Engineer: The target is a TusA-related sulfurtransferase from Clostridium gasigenes.

Target sequence: MILIDGRGLSCPQPVVLTKKGLVEDKKGIDILVDCNTAKQNIIRYCEGVGYKVTIESKDEDILLKIRK

Starting nanobody: QVQLVESGGGLVQAGGSLRLSCAVSGRIPSNSLVGWFRQAPGKEREFVATILWDVDVPLYADSVKGRFTISRDTAKNMVFLQMNSLKIEDTALYYCAVQELGGIYRVDDPEDYDYWGQGTQVTVSS

A model of the two together, with the target as the first chain:
């Protein structure tokens, strides 16, 4: 069970962390981001490689739950 | 440095409820997890639940999902575990622990947690 804090990072760092996390746990990970650009980039990558992404709003932050 | 003191353990009948508290002394970085682990006699420490300190992001072990609720009060530097529908299998020494997120860590791995309390005993009887 992996949670990554991807807030405060510039592009492309949240996607890089997502890739690394999915290597560590191929069943899925959670990542927290603080902007829509990071969210959309992660969704695009994850869906392109066969993962589904569930989104939860956490005040000004966005939690992405990534699962096969 | 961070120090942790658990309280609220005790003896309770199966189906009952308890609320554990963890008082945290010292400064907790915003990107920290504060969580609960438990250890029954002869077993390794087992993940129960954890919560991100600055944002309400709780995570639960499958065995407690729907029965336990973790919460935090950042103003009081406290984390709570509300335990409902208790089972005999929930009997254990419950530890509070803190991990600062950095890189890619497993939130359910006790080796990744830096600070630990002394534990509070929960005993569930039939």
């Amino acid at each position: 069970m992996i949670l990554i804090d991807g807030r405060g990072l510039s592009c492309p760092q949240p996607v890089v962390l997502t890739k690394k996390g999915l290597v560590e746990d191929k069943k899925g990970i959670d990542i927290l981001v603080d902007c829509n650009t990071a969210k959309q980039n992660i969704i695009r990558y994850c869906e392109g490689v066969g993962y589904k992404v569930t989104i939860e709003s956490k005040d000004e932050d966005i939690l992405l739950k990534i699962r096969k | 440095q961070v120090q942790l003191v658990e309280s609220g353990g005790g003896l309770v009948q199966a189906g009952g409820s308890l609320r554990l508290s963890c008082a945290v002394s010292g400064r907790i970085p915003s990107n920290s997890l504060v969580g609960w682990f438990r250890q029954a006699p002869g077993k390794e420490r087992e993940f129960v639940a954890t919560i991100l300190w600055d944002v309400d992001v709780p995570l639960y072990a499958d065995s407690v999902k729907g029965r336990f609720t973790i919460s935090r009060d950042t103003a009081k530097n406290m984390v709570f575990l509300q335990m409902n529908s208790l089972k005999i299998e929930d009997t254990a020494l419950y530890y509070c622990a803190v991990q600062e997120l950095g890189g890619i860590y497993r939130v359910d791995d006790p080796e990744d947690y830096d600070y630990w309390g002394q534990g509070t005993q929960v005993t569930v009887s039939s």

Analyst: All structures and binding effects here are computed predictions, not measurements.

Engineer: Would you keep or drop a binder with V55W, L101V and D108I?

Analyst: Drop it; predicted binding suffers badly. In the parent sequence, V55 rests against target K58 and D108 against target M1, while L101 has no steady contact. The variant cannot be placed reliably, and no single mutation can be blamed.

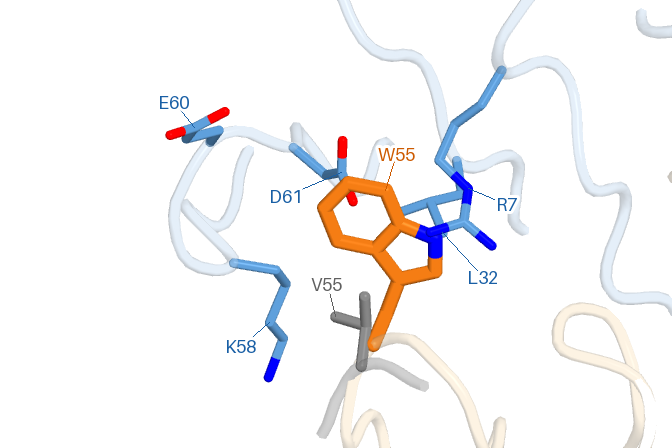
V55W overlaid on the parent's pose, with the old side chain gray, the new one orange and target R7, L32, K58, E60 and D61 blue. These views use one predicted model apiece and draw its polar contacts as dashes; the text follows the consensus of the predictions, so the two can differ.

Engineer: Explain briefly how Y105R changes binding.

Analyst: It boosts predicted binding and joins the parent sequence. Tyrosine grazes target M1, I2 and L3, and arginine grazes only the latter two, which explains little. Binder L101 gains contact with target D5, so the benefit may be indirect.

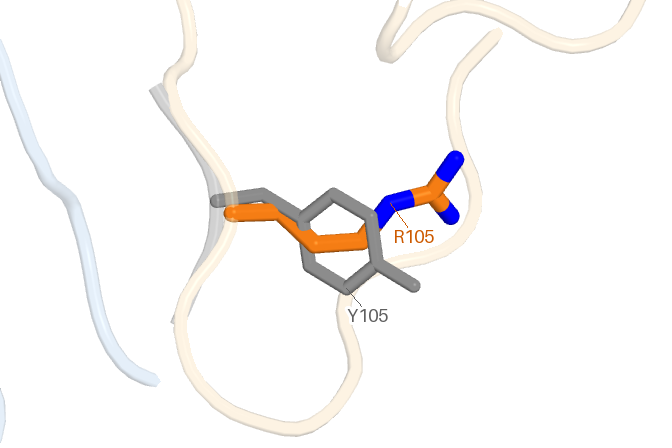
Y105R, with no target residue close enough to draw.

Engineer: Do L52E and R106M improve affinity?

Analyst: No, predicted affinity drops sharply. Binder L52 only brushes target R7 and L32, but R106 packs against target I2, hydrogen-bonds to the E24 backbone and forms a salt bridge with D25. Losing that positive charge may matter, though the variant has no dependable pose to inspect.

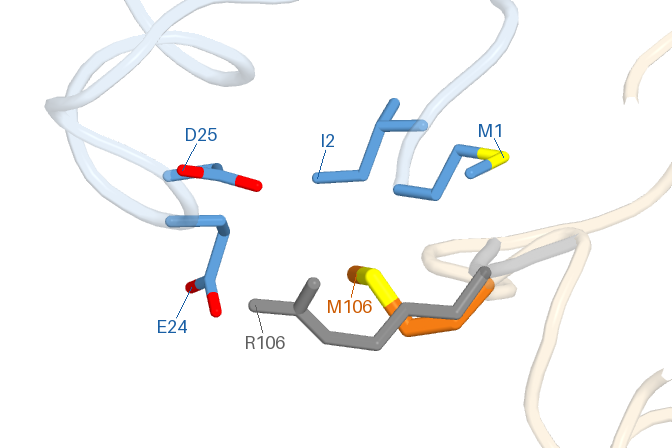
R106M overlaid on the parent's pose, with target M1, I2, E24 and D25.

Engineer: Keep or drop P29L with L101F?

Analyst: Keep both in the parent sequence; predicted binding improves. Position 29 has no steady contact either way. F101 retains leucine's contacts with target L3 and D5 and adds I4. Binder G103 gains a backbone hydrogen bond with target D5, and I104 trades target G21 and E24 for L17. The ring plausibly fills the space better, but its effect isn't isolated.

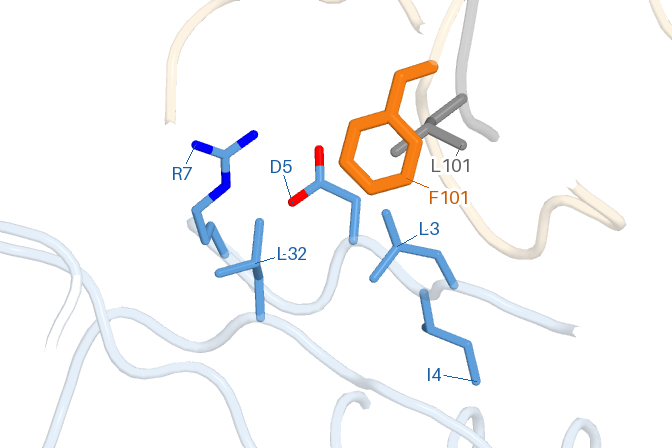
L101F with target L3, I4, D5, R7 and L32.

Engineer: What does G102V do?

Analyst: It leaves predicted binding about as is, so glycine stays. Both residues just skim target D5, and the added side chain appears to find nothing to grip.

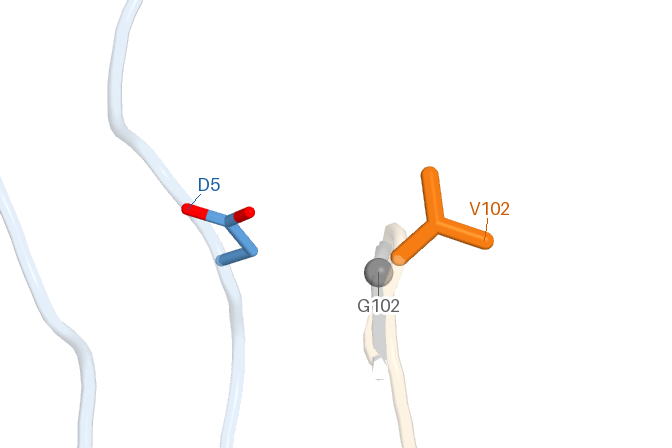
G102V with target D5.

Engineer: Is affinity higher with V57L and G103Y?

Analyst: No, it is predicted to be far lower. Y103 preserves the backbone bond to target D5 and reaches L9 and L17. However, V57 touches target L3, K58 and L63, whereas leucine holds only L63. Either larger residue could be disturbing the fit.

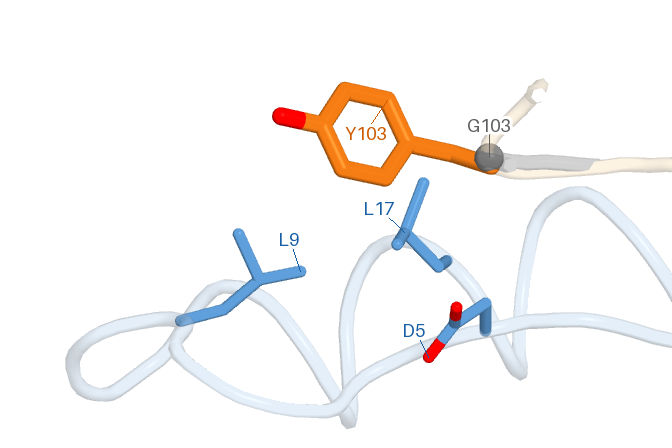
G103Y with target D5, L9 and L17.

Engineer: Would you keep V57E with R105M?

Analyst: Drop them; modelled binding suffers. E57 forms salt bridges with target K58 and K65, but loses L3 and sits near the acidic D30 and E56, where repulsion may offset the gain. Binder D56 also loses its backbone hydrogen bond to target K58. M105 retains the backbone bond that arginine now makes with target L3.

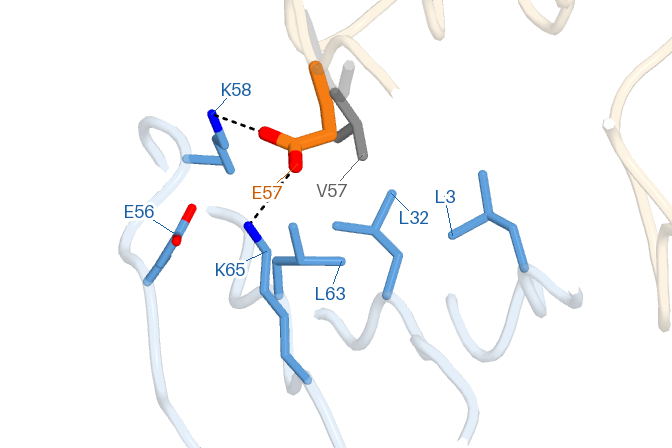
V57E with target L3, L32, E56, K58, L63 and K65.

Engineer: How do D56T, F101Y and R105S change binding?

Analyst: They severely erode predicted binding. T56 loses the backbone bond to target K58. Y101 hydrogen-bonds to the backbone of target D5 but gives up I4, while S105 maintains the backbone bond with target L3. Binder I104 also leaves target L17 and K20, so lost packing may outweigh the new bond.

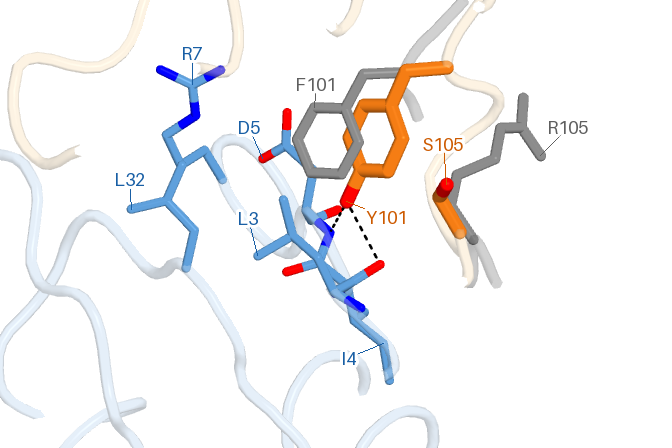
F101Y and R105S with target L3, I4, D5, R7 and L32.

Engineer: Tell me whether V55G, F101Y and G102P improve affinity.

Analyst: No, computed affinity falls steeply. Glycine gives up valine's packing against target L32 and K58, and neither Y101 nor P102 holds a steady contact. Binder G103 loses its bond with target D5. Proline may distort the loop, though the three effects can't be separated.

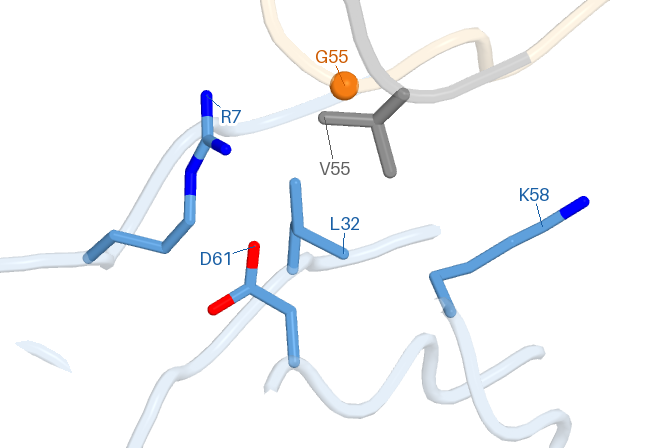
V55G with target R7, L32, K58 and D61.

Engineer: Keep or drop F101W alone?

Analyst: Drop it; predicted binding is much weaker. Tryptophan still touches target L3, I4 and D5, and adds a hydrogen bond to the L3 backbone. Binder R106 shifts its salt bridge from target E24 to D25. These contacts don't explain the loss; perhaps the larger ring fits with strain.

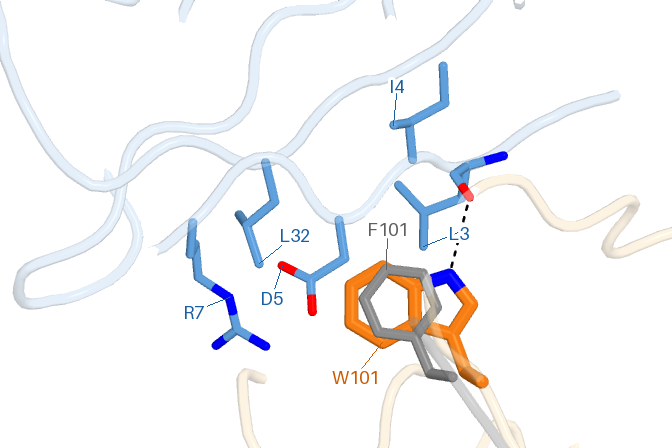
F101W with target L3, I4, D5, R7 and L32.

Engineer: Describe the effect of I104L.

Analyst: It weakens modelled binding. Leucine keeps target I2, I4 and K20 but exchanges L17 for E24. Isoleucine's branching probably suits the nonpolar surface between the target's strand and helix better.

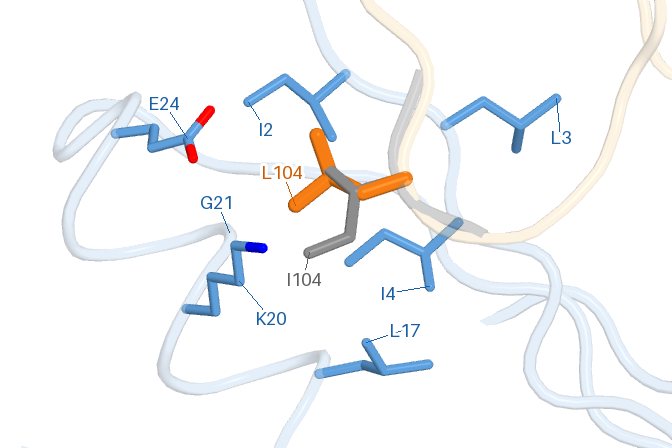
I104L with target I2, L3, I4, L17, K20, G21 and E24.

Engineer: Does affinity rise with V57M, G103Y and D108M?

Analyst: No, expected affinity plunges, and no trustworthy pose emerges. In the parent sequence, V57 lies against target L3, K58 and L63, G103 bonds to target D5, and D108 touches target M1 and bonds to its backbone. Disrupting any of these could be responsible.

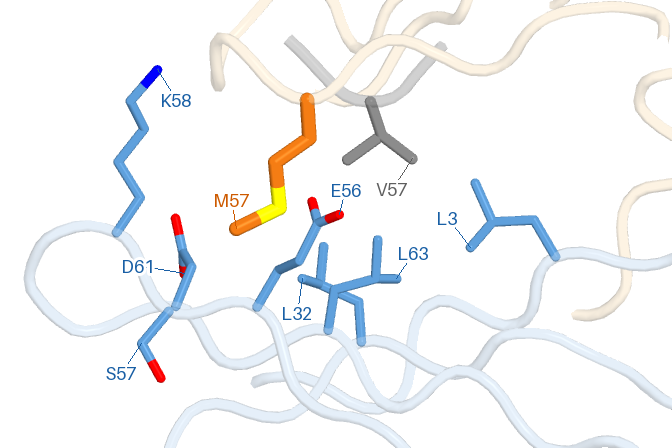
V57M with target L3, L32, E56, S57, K58, D61 and L63.

Engineer: Would you keep the design with D54M, L59W and R106F?

Analyst: Drop it; predicted binding suffers greatly. W59 trades target M1 for L3, L63 and a hydrogen bond to D30. Meanwhile, two salt bridges vanish: binder D54 to target R7, and binder R106 to target E24. The new packing apparently cannot replace them.

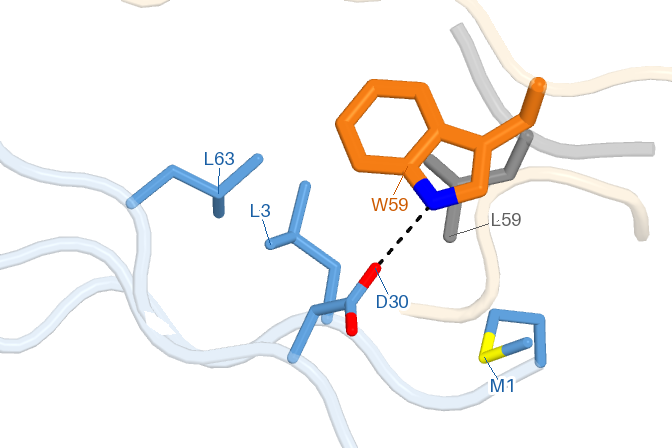
L59W with target M1, L3, D30 and L63.

Engineer: What happens with L59V and G102D?

Analyst: They erode predicted binding. Valine still touches target M1, as leucine does, while D102 loses glycine's faint contact with target D5. The contacts say little, but repulsion between the two aspartates or the shorter side chain at 59 could contribute.

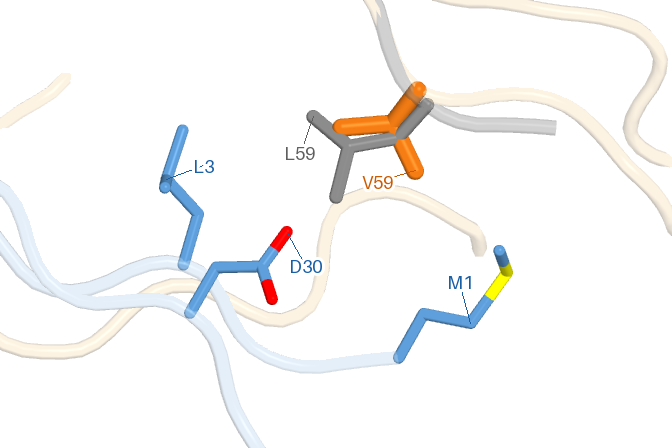
L59V with target M1, L3 and D30.

Engineer: Do V34I, Q99M and D112R improve affinity?

Analyst: Yes, predicted affinity improves, and all three enter the parent sequence. None steadily touches the target before or after. Binder N31 gains hydrogen bonds to target D5 and R7, although V55 loses target L32. That suggests an indirect effect on loop positioning, with no one mutation singled out.

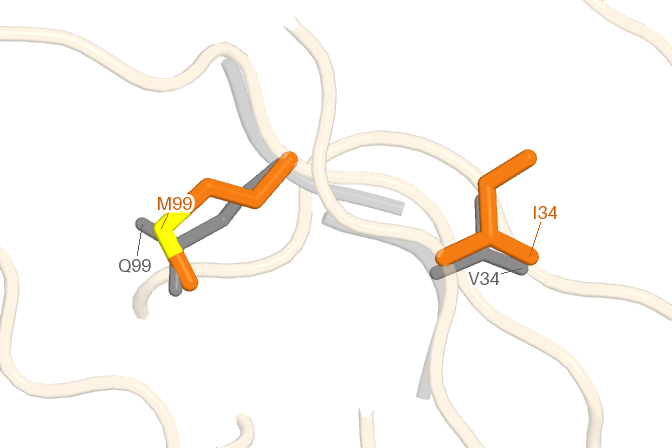
V34I and Q99M, with no target residue close enough to draw.

Engineer: Keep or drop R106M by itself?

Analyst: Drop it; predicted binding suffers heavily. Arginine packs against target I2 and pairs with E24, whereas the uncharged methionine merely brushes target M1 and I2. Binder N31 loses both hydrogen bonds, and F101 loses target L3. Arginine therefore seems to anchor the wider interface.

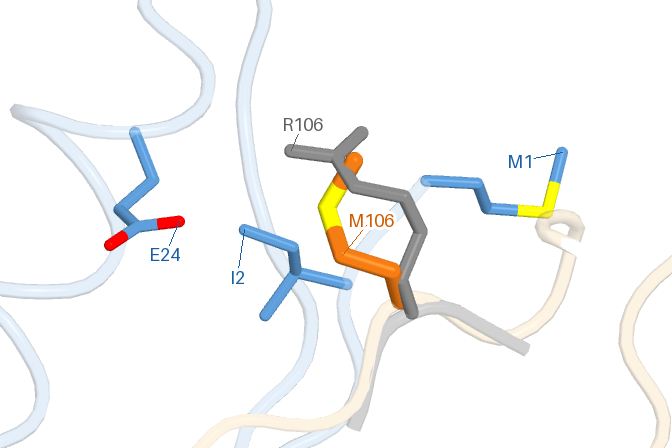
R106M with target M1, I2 and E24.

Engineer: Which design is best overall?

Analyst: The one carrying P29L, V34I, Q99M, L101F, Y105R and D112R. It is predicted to bind far better than the start, with a confidently modelled interface.

Final sequence: QVQLVESGGGLVQAGGSLRLSCAVSGRILSNSLIGWFRQAPGKEREFVATILWDVDVPLYADSVKGRFTISRDTAKNMVFLQMNSLKIEDTALYYCAVMEFGGIRRVDDPERYDYWGQGTQVTVSS

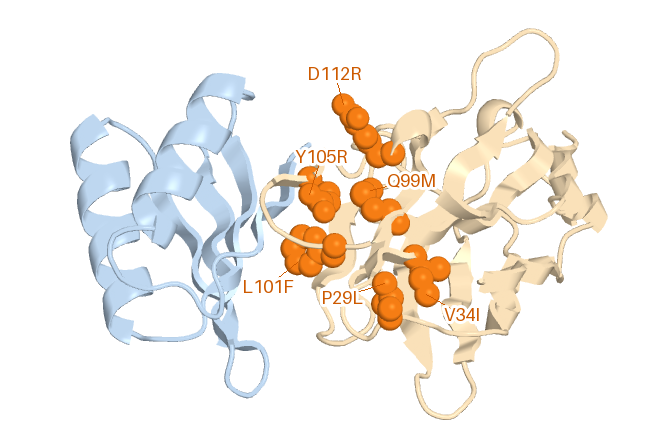
The final complex, with the target pale blue, the binder pale orange and side chains that differ from the start as orange spheres.

Engineer: What does this target want from a binder?

Analyst: The predictions favor a CDR3 loop running along the target's first strand, with binder G103, R105 and V107 making backbone hydrogen bonds to target D5, L3 and M1. On that loop they prefer phenylalanine at 101, isoleucine at 104 against target I4, L17 and K20, arginine over tyrosine at 105, and arginine at 106 beside target E24.

In CDR2, they favor keeping compact, nonpolar V55 and V57 and the backbone bond from D56, all at target K58, plus acidic D54 opposite target R7, though that evidence comes from combined mutations. Binder F47, L59, V107 and D108 surround target M1.

They disfavor tryptophan at 101, leucine at 104 and methionine at 106. Designs with tyrosine at 101 or 103, or a larger or charged residue at 57, are also predicted to bind less well, even when they add contacts.